The binder covers a mostly helical surface of a Clostridium helix-turn-helix domain-containing protein, where basic side chains sit among small polar residues and a few nonpolar ones. All structures and binding outcomes here are predictions, with no affinity measurement behind them.

Target sequence: MFRGECLSYLRKQNNMTQEDLAKKLDLKRATISNMEVDRISPPLKTLEMLAKTFNVSIYYFLDTEDKDKKNKFPFIIPKKFHDKDDCMEYLSNREGLKNLYLEKLTDEELIDFANEIQNYIEILSYKYKKD

Starting binder, a 91-residue minibinder: SNLPKLSPKEAASKLKKLVRELKAENKMDPMDERDLLGMAEDLEEEDEEELFIALVVHLFNFAGDDKEKKSKIYDIAKRNSPRAAKILEKQ

Backbone model:
Amino acid sequence: MFRGECLSYLRKQNNMTQEDLAKKLDLKRATISNMEVDRISPPLKTLEMLAKTFNVSIYYFLDTEDKDKKNKFPFIIPKKFHDKDDCMEYLSNREGLKNLYLEKLTDEELIDFANEIQNYIEILSYKYKKD
Amino acid sequence: SNLPKLSPKEAASKLKKLVRELKAENKMDPMDERDLLGMAEDLEEEDEEELFIALVVHLFNFAGDDKEKKSKIYDIAKRNSPRAAKILEKQ
């Protein structure tokens, strides 16, 4: 379930007004404002744009039953890889990547690649998730 | 056409006052105040119902347990948007 307070927190951490974010995403201010009070839930495309804008996984915006049932600021849980060793472990478990020459990537390129893969997996998981 | 609706300017003025009161009571931070004042200003120029609903819902949430402020917000909502009023009643 989308949590509007997670969006509000990230937006404020980036020193953006609701209008600033709306303009950046080509959305109405009312849409941003209503998402932040849980009146509406973003469609998948909007959730993808939010995740990309704030450089987080879409999973950050989703409530789990075991977390954050209280009225606290949302806990930022980075679903992103930040160093080479984590990226290599993650990628080595992906059979479909065996035709790629990962060892010639820079550390930055490898991290970017792993995060792009993980972002697509999370988007698809959101699309096909069970209620 | 003699409806009891507040004009856009009258509604915006009342809502801005409530934003400033809640900020003065430390019930919202400065960025929240800036956002809500901006929404009220936009409503002054164009009375768009989804923006109006967003503004009154935010104010209702910031009012917390202040029943007098919630009643004022509800009265404004009820005059200008039956949909907004119904949404606030479920809070």

Binder helix 2 and the loop before it supply acidic side chains: D29 and D32 pair with target K12, D35 with target R11, and D42 with target R29. Helix 3 lies along target A30, S33, N34, V37 and R39. Each variant is compared with the baseline, the best design up to that point. All edits are in the binder.

E48A ranks far worse. Binder E48 is a loop residue that only grazes target A30, yet with alanine there the complex cannot be modelled reliably. So light a contact does not explain the drop; the acid may contribute through its attraction to a basic surface or by shaping the loop.

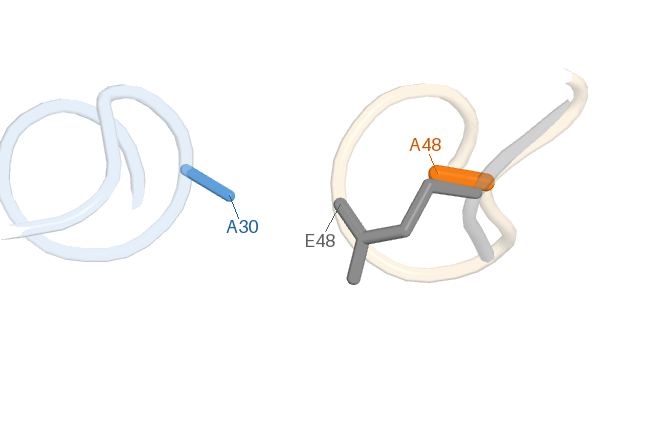
E48A overlaid on the earlier pose near target A30, with the old side chain gray, the new one orange and target residues blue. These views use one predicted model apiece and draw its polar contacts as dashes; the text follows the consensus of the predictions, so the two can differ.

With D29N+H58R, computed binding goes down sharply, and the binder's placement becomes uncertain. Asparagine removes the charge behind binder D29's salt bridge to target K12. On helix 3, H58 hydrogen-bonds to both the side chain and backbone of target S33 and rests against V37, an arrangement a long, flexible arginine may not reproduce. Either edit could be responsible.

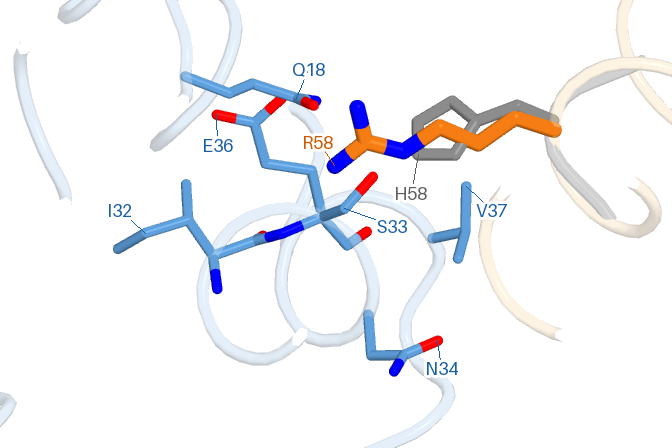
H58R overlaid on the earlier pose, among target Q18, S33, N34 and V37.

D29R+N61Y is predicted to weaken binding. No dependable pose emerges, but the first edit turns the acidic partner of target K12 into a like charge, which could repel it. The second puts a bulky ring on helix 3 where asparagine just brushes target V37. Their effects cannot be separated.

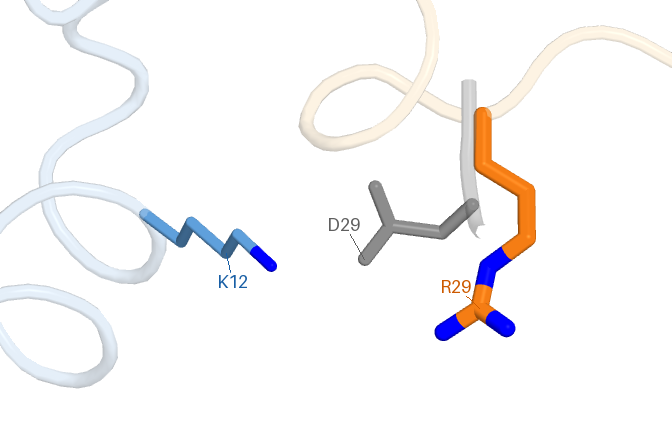
D29R beside target K12, superimposed on the earlier pose.

The modelled interface deteriorates severely with D42W+R83E, leaving no trustworthy docking. Binder R83, on helix 5, is near target R39, so an acid there would seem a better electrostatic match. Tryptophan at 42 removes an acid close to target E19, but it also gives up the salt bridge to target R29 and adds considerable bulk, plausibly the greater cost.

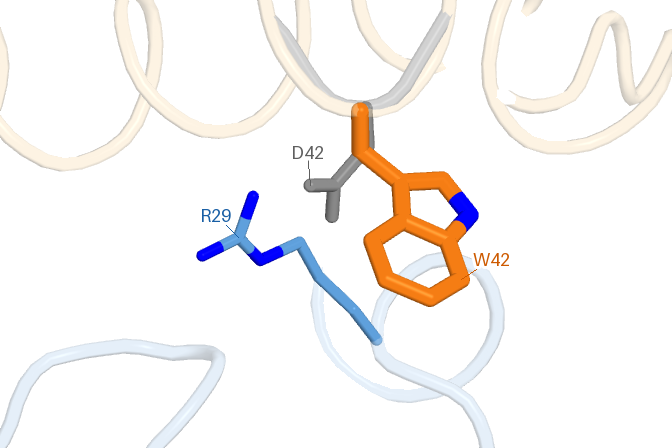
D42W and target R29, shown on the earlier pose.

A54L+H58Q ranks much worse, and the binder finds no well-defined position. Both residues face target S33 from helix 3. Leucine may be too large for the space alanine fills, while glutamine can hydrogen-bond but lacks the shape of the histidine ring.

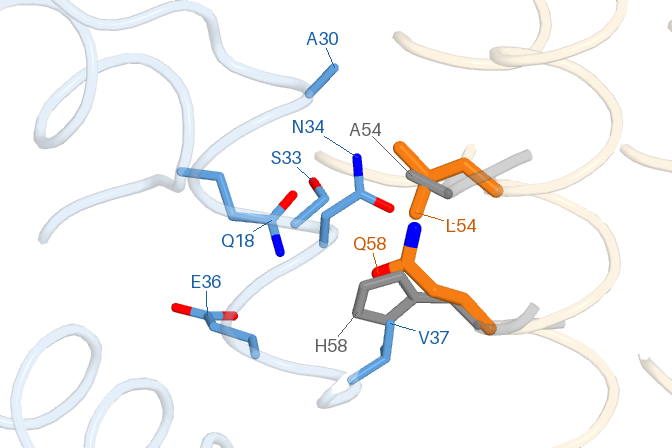
A54L+H58Q with target A30, S33, N34 and V37.

Q91R is predicted to strengthen binding and becomes the baseline. The binder's C-terminal glutamine has no persistent contact with the target, whereas arginine reaches just far enough to brush target V37. That extra reach may extend the edge of the interface, although the contact is too faint to be a firm explanation.

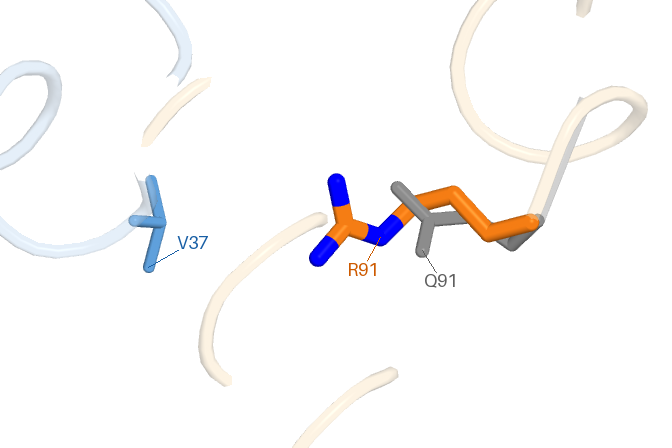
Q91R next to target V37.

M28F+A54G leaves computed binding essentially unchanged and is not kept. Binder loop position 28 stays clear of the target with either side chain. Glycine at 54 trades alanine's close fit against target S33 for glancing contacts with S33 and N34. The methyl group thus seems dispensable, unless the two edits offset each other.

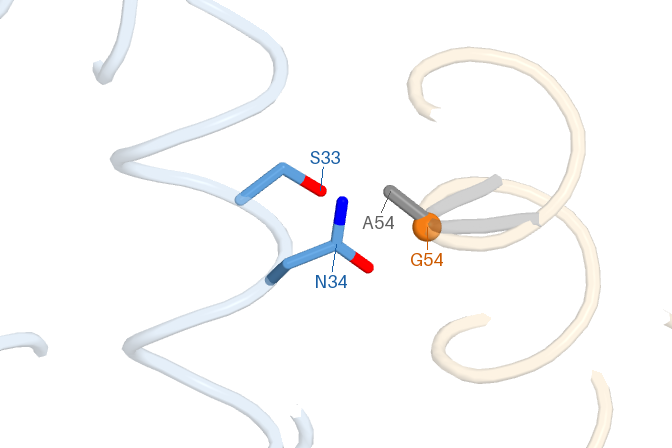
A54G opposite target S33 and N34.

For K14A+G38K, computed binding goes down. Binder position 14, on helix 1, is away from the target before and after. On helix 2, G38 makes a backbone hydrogen bond to target R29, and lysine replaces this with marginal contacts to E19 and R29. A long positive side chain probably hinders the arginine's approach, though an indirect effect of K14A remains possible.

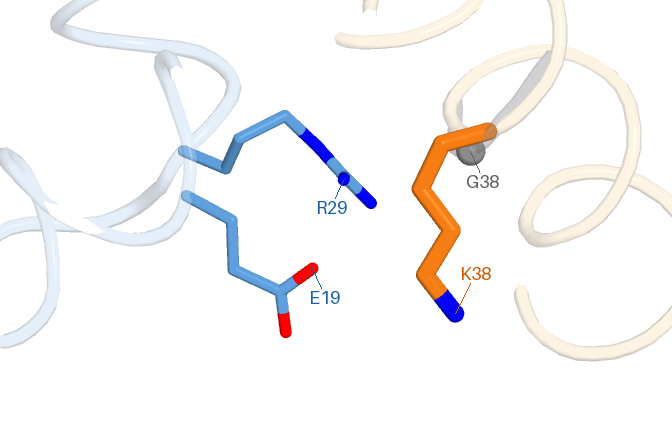
G38K with target E19 and R29.

N26G+I87V ranks better, and both edits enter the baseline. Binder position 26 is in a loop and engages the target in neither form. On helix 5, I87 lies against target R39 in the preceding model, while the shorter valine only skims it. The contacts do not account for the gain; glycine may ease a turn, or valine may leave the arginine more room.

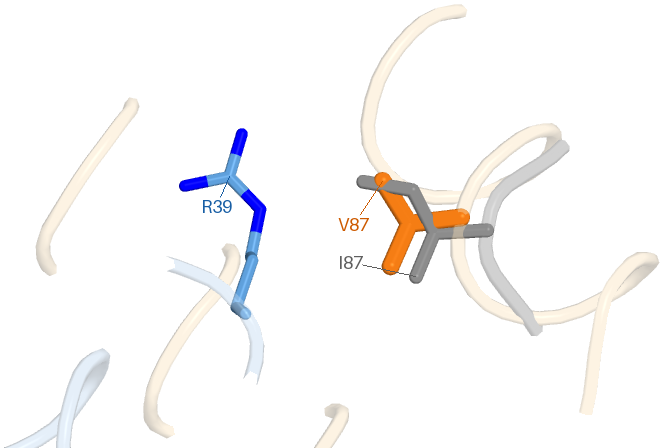
I87V alongside target R39.

D35N+V57Y is predicted to weaken binding greatly. Asparagine at binder position 35 keeps the hydrogen bond to the backbone of target Q18 and adds one to its side chain, but loses the salt bridge to R11 and the packing against T17. Tyrosine at 57 still meets target V37 and now reaches R39.

Elsewhere, binder E50 gains a hydrogen bond to target N34, M31 loses touch with target K12, and R91 loses a hydrogen bond that it makes to the V37 backbone in the baseline. The missing charge pair is a likely cause, but the larger ring could also shift the binder.

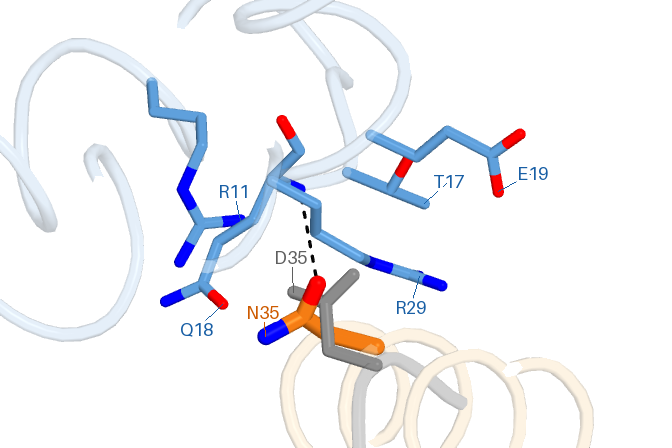
D35N surrounded by target R11, T17, Q18, E19 and R29.

The modelled interface improves with M28F+R34K, which is carried forward. On helix 2, binder R34 by now makes only slight contact with target T17, and lysine settles against it more closely. F28 again stays off the target, while binder M39 loses its packing against target R29 and S33. The slimmer lysine may suit the threonine better, but phenylalanine could also act through the binder's own fold.

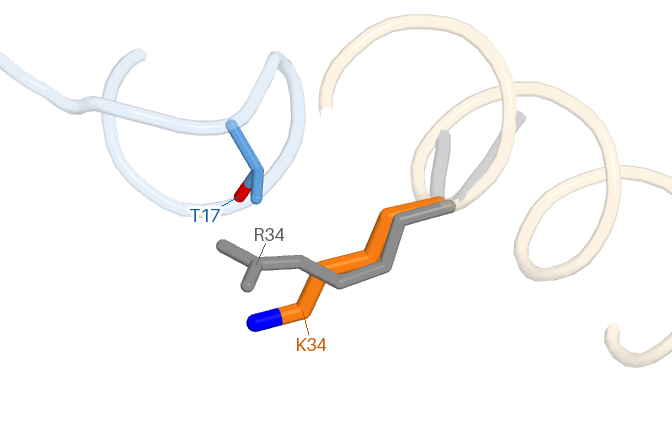
R34K beside target T17.

A54G+R83E ranks about level with the baseline and is set aside. Glycine again only grazes target S33 and N34, while binder H58 gains packing against S33 and a hydrogen bond to target Q18, perhaps compensating. Glutamate at 83 removes the like-charge pairing with target R39 but forms no salt bridge. Its tolerance here suggests that D42W was the main problem in the earlier pair, though the baseline has since changed.

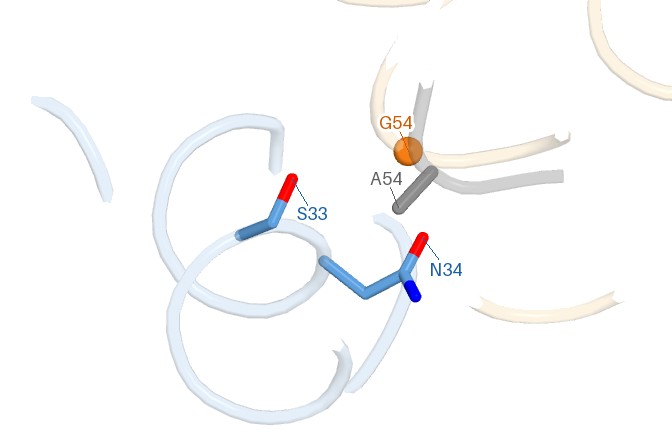
A54G with target S33 and N34.

Computed binding goes down steeply for A54L+H58I, with no reliable binding geometry. Isoleucine cannot make the side-chain hydrogen bonds that binder H58 offers target S33, and leucine may again crowd the same serine. Because A54L appears only together with an H58 edit, its own cost is unknown.

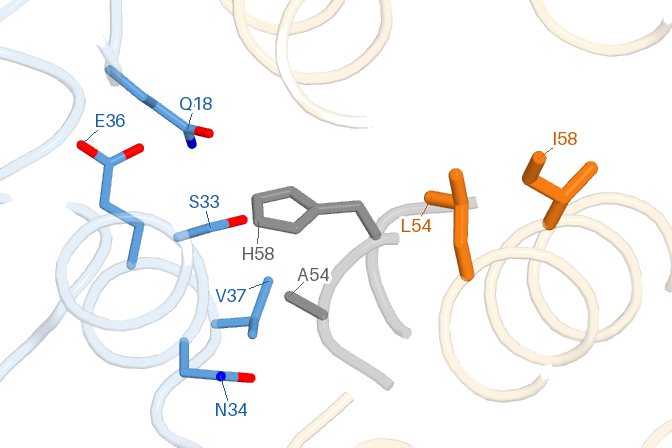
A54L+H58I overlaid on the earlier pose, near target S33, N34 and V37.

G38W ranks far worse, and the binder can no longer be placed with confidence. As a single edit, it shows that position 38 matters in its own right. Together with the lysine variant, it suggests that target R29 needs the space glycine leaves open in order to reach the helix 2 backbone.

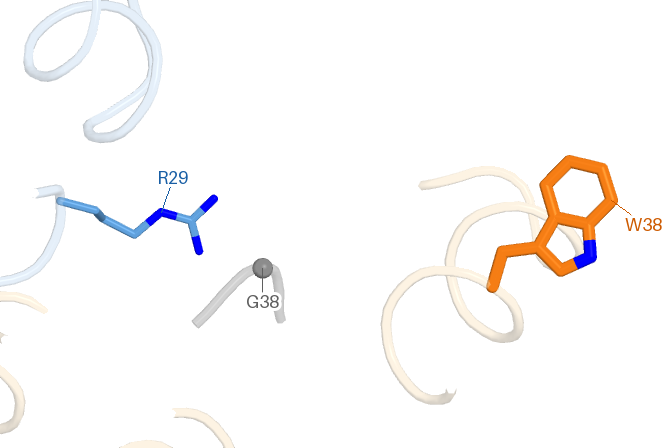
G38W against target R29, superimposed on the earlier pose.

With L22I+V57T, the modelled interface deteriorates drastically and the docking is unresolved. Threonine is close to valine in size but brings a hydroxyl to the nonpolar contact with target V37. Binder L22, on helix 1, lies outside the interface, yet a β-branched replacement could disturb the fold. Neither explanation is tested alone.

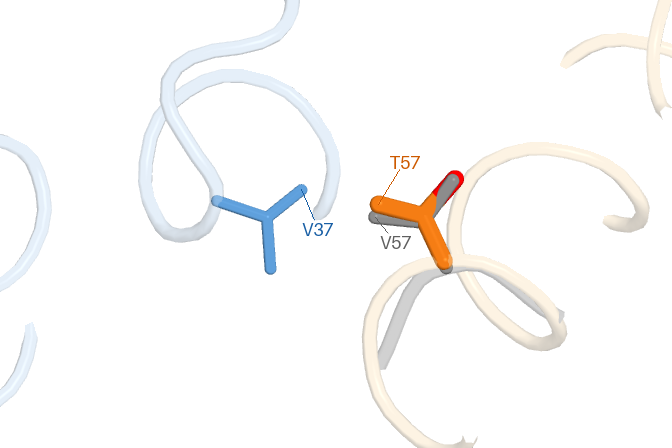
V57T facing target V37 on the earlier pose.

L55A+N61D is predicted to weaken binding. Both sites are on binder helix 3: position 55 has no lasting target contact in either form, and 61 merely brushes target V37 in both. However, binder H58 loses its hydrogen bond to the side chain of target S33. A cavity left by leucine or the added charge may unsettle that part of the helix.

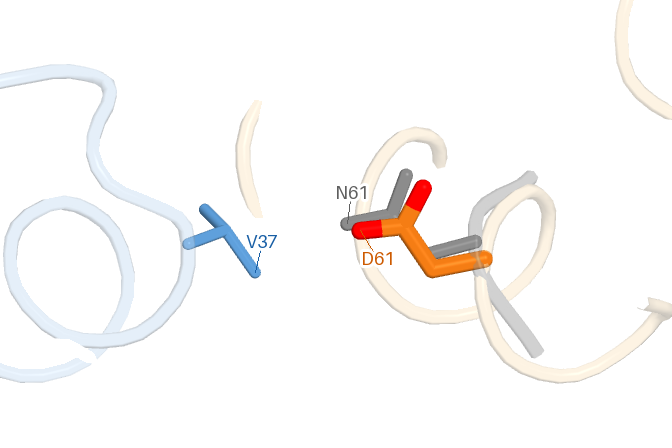
N61D near target V37.

The best design overall combines N26G+M28F+R34K+I87V+Q91R. It ranks far better than the start, and its interface is predicted with confidence.

Final sequence: SNLPKLSPKEAASKLKKLVRELKAEGKFDPMDEKDLLGMAEDLEEEDEEELFIALVVHLFNFAGDDKEKKSKIYDIAKRNSPRAAKVLEKR

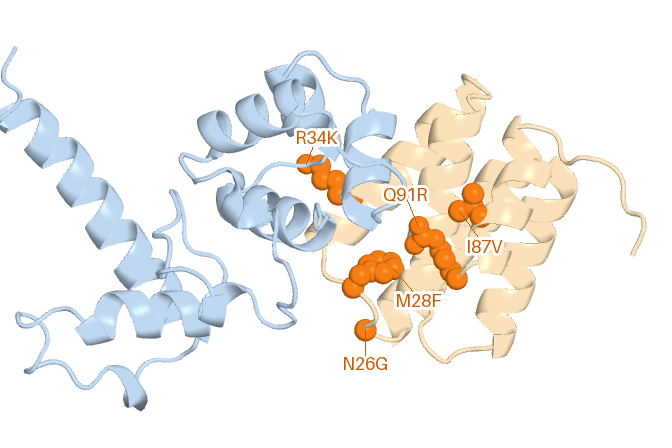
The final complex, with the target pale blue, the binder pale orange and side chains that differ from the start as orange spheres.

Against this target, the predictions favor acids facing the basic residues: binder D29 and D32 at target K12, D35 at R11, D42 at R29, and E50 at R39. They also favor keeping E48, despite its minimal contact, and glycine at 38, where the backbone meets target R29. Along helix 3, the preferred pattern is a small residue at 54, histidine at 58 to hydrogen-bond with target S33, and a compact nonpolar valine at 57 against target V37. These helix 3 preferences and most of the charge pairs rest on paired edits or retained contacts, so they are less certain.

The predicted gains come from the margins, with arginine at 91 reaching the target V37 backbone and lysine at 34 lying against target T17, though only Q91R is tested alone. The changes the models argue against are neutralizing or reversing the interface acids, adding bulk at 38 or 54, and replacing H58 or V57.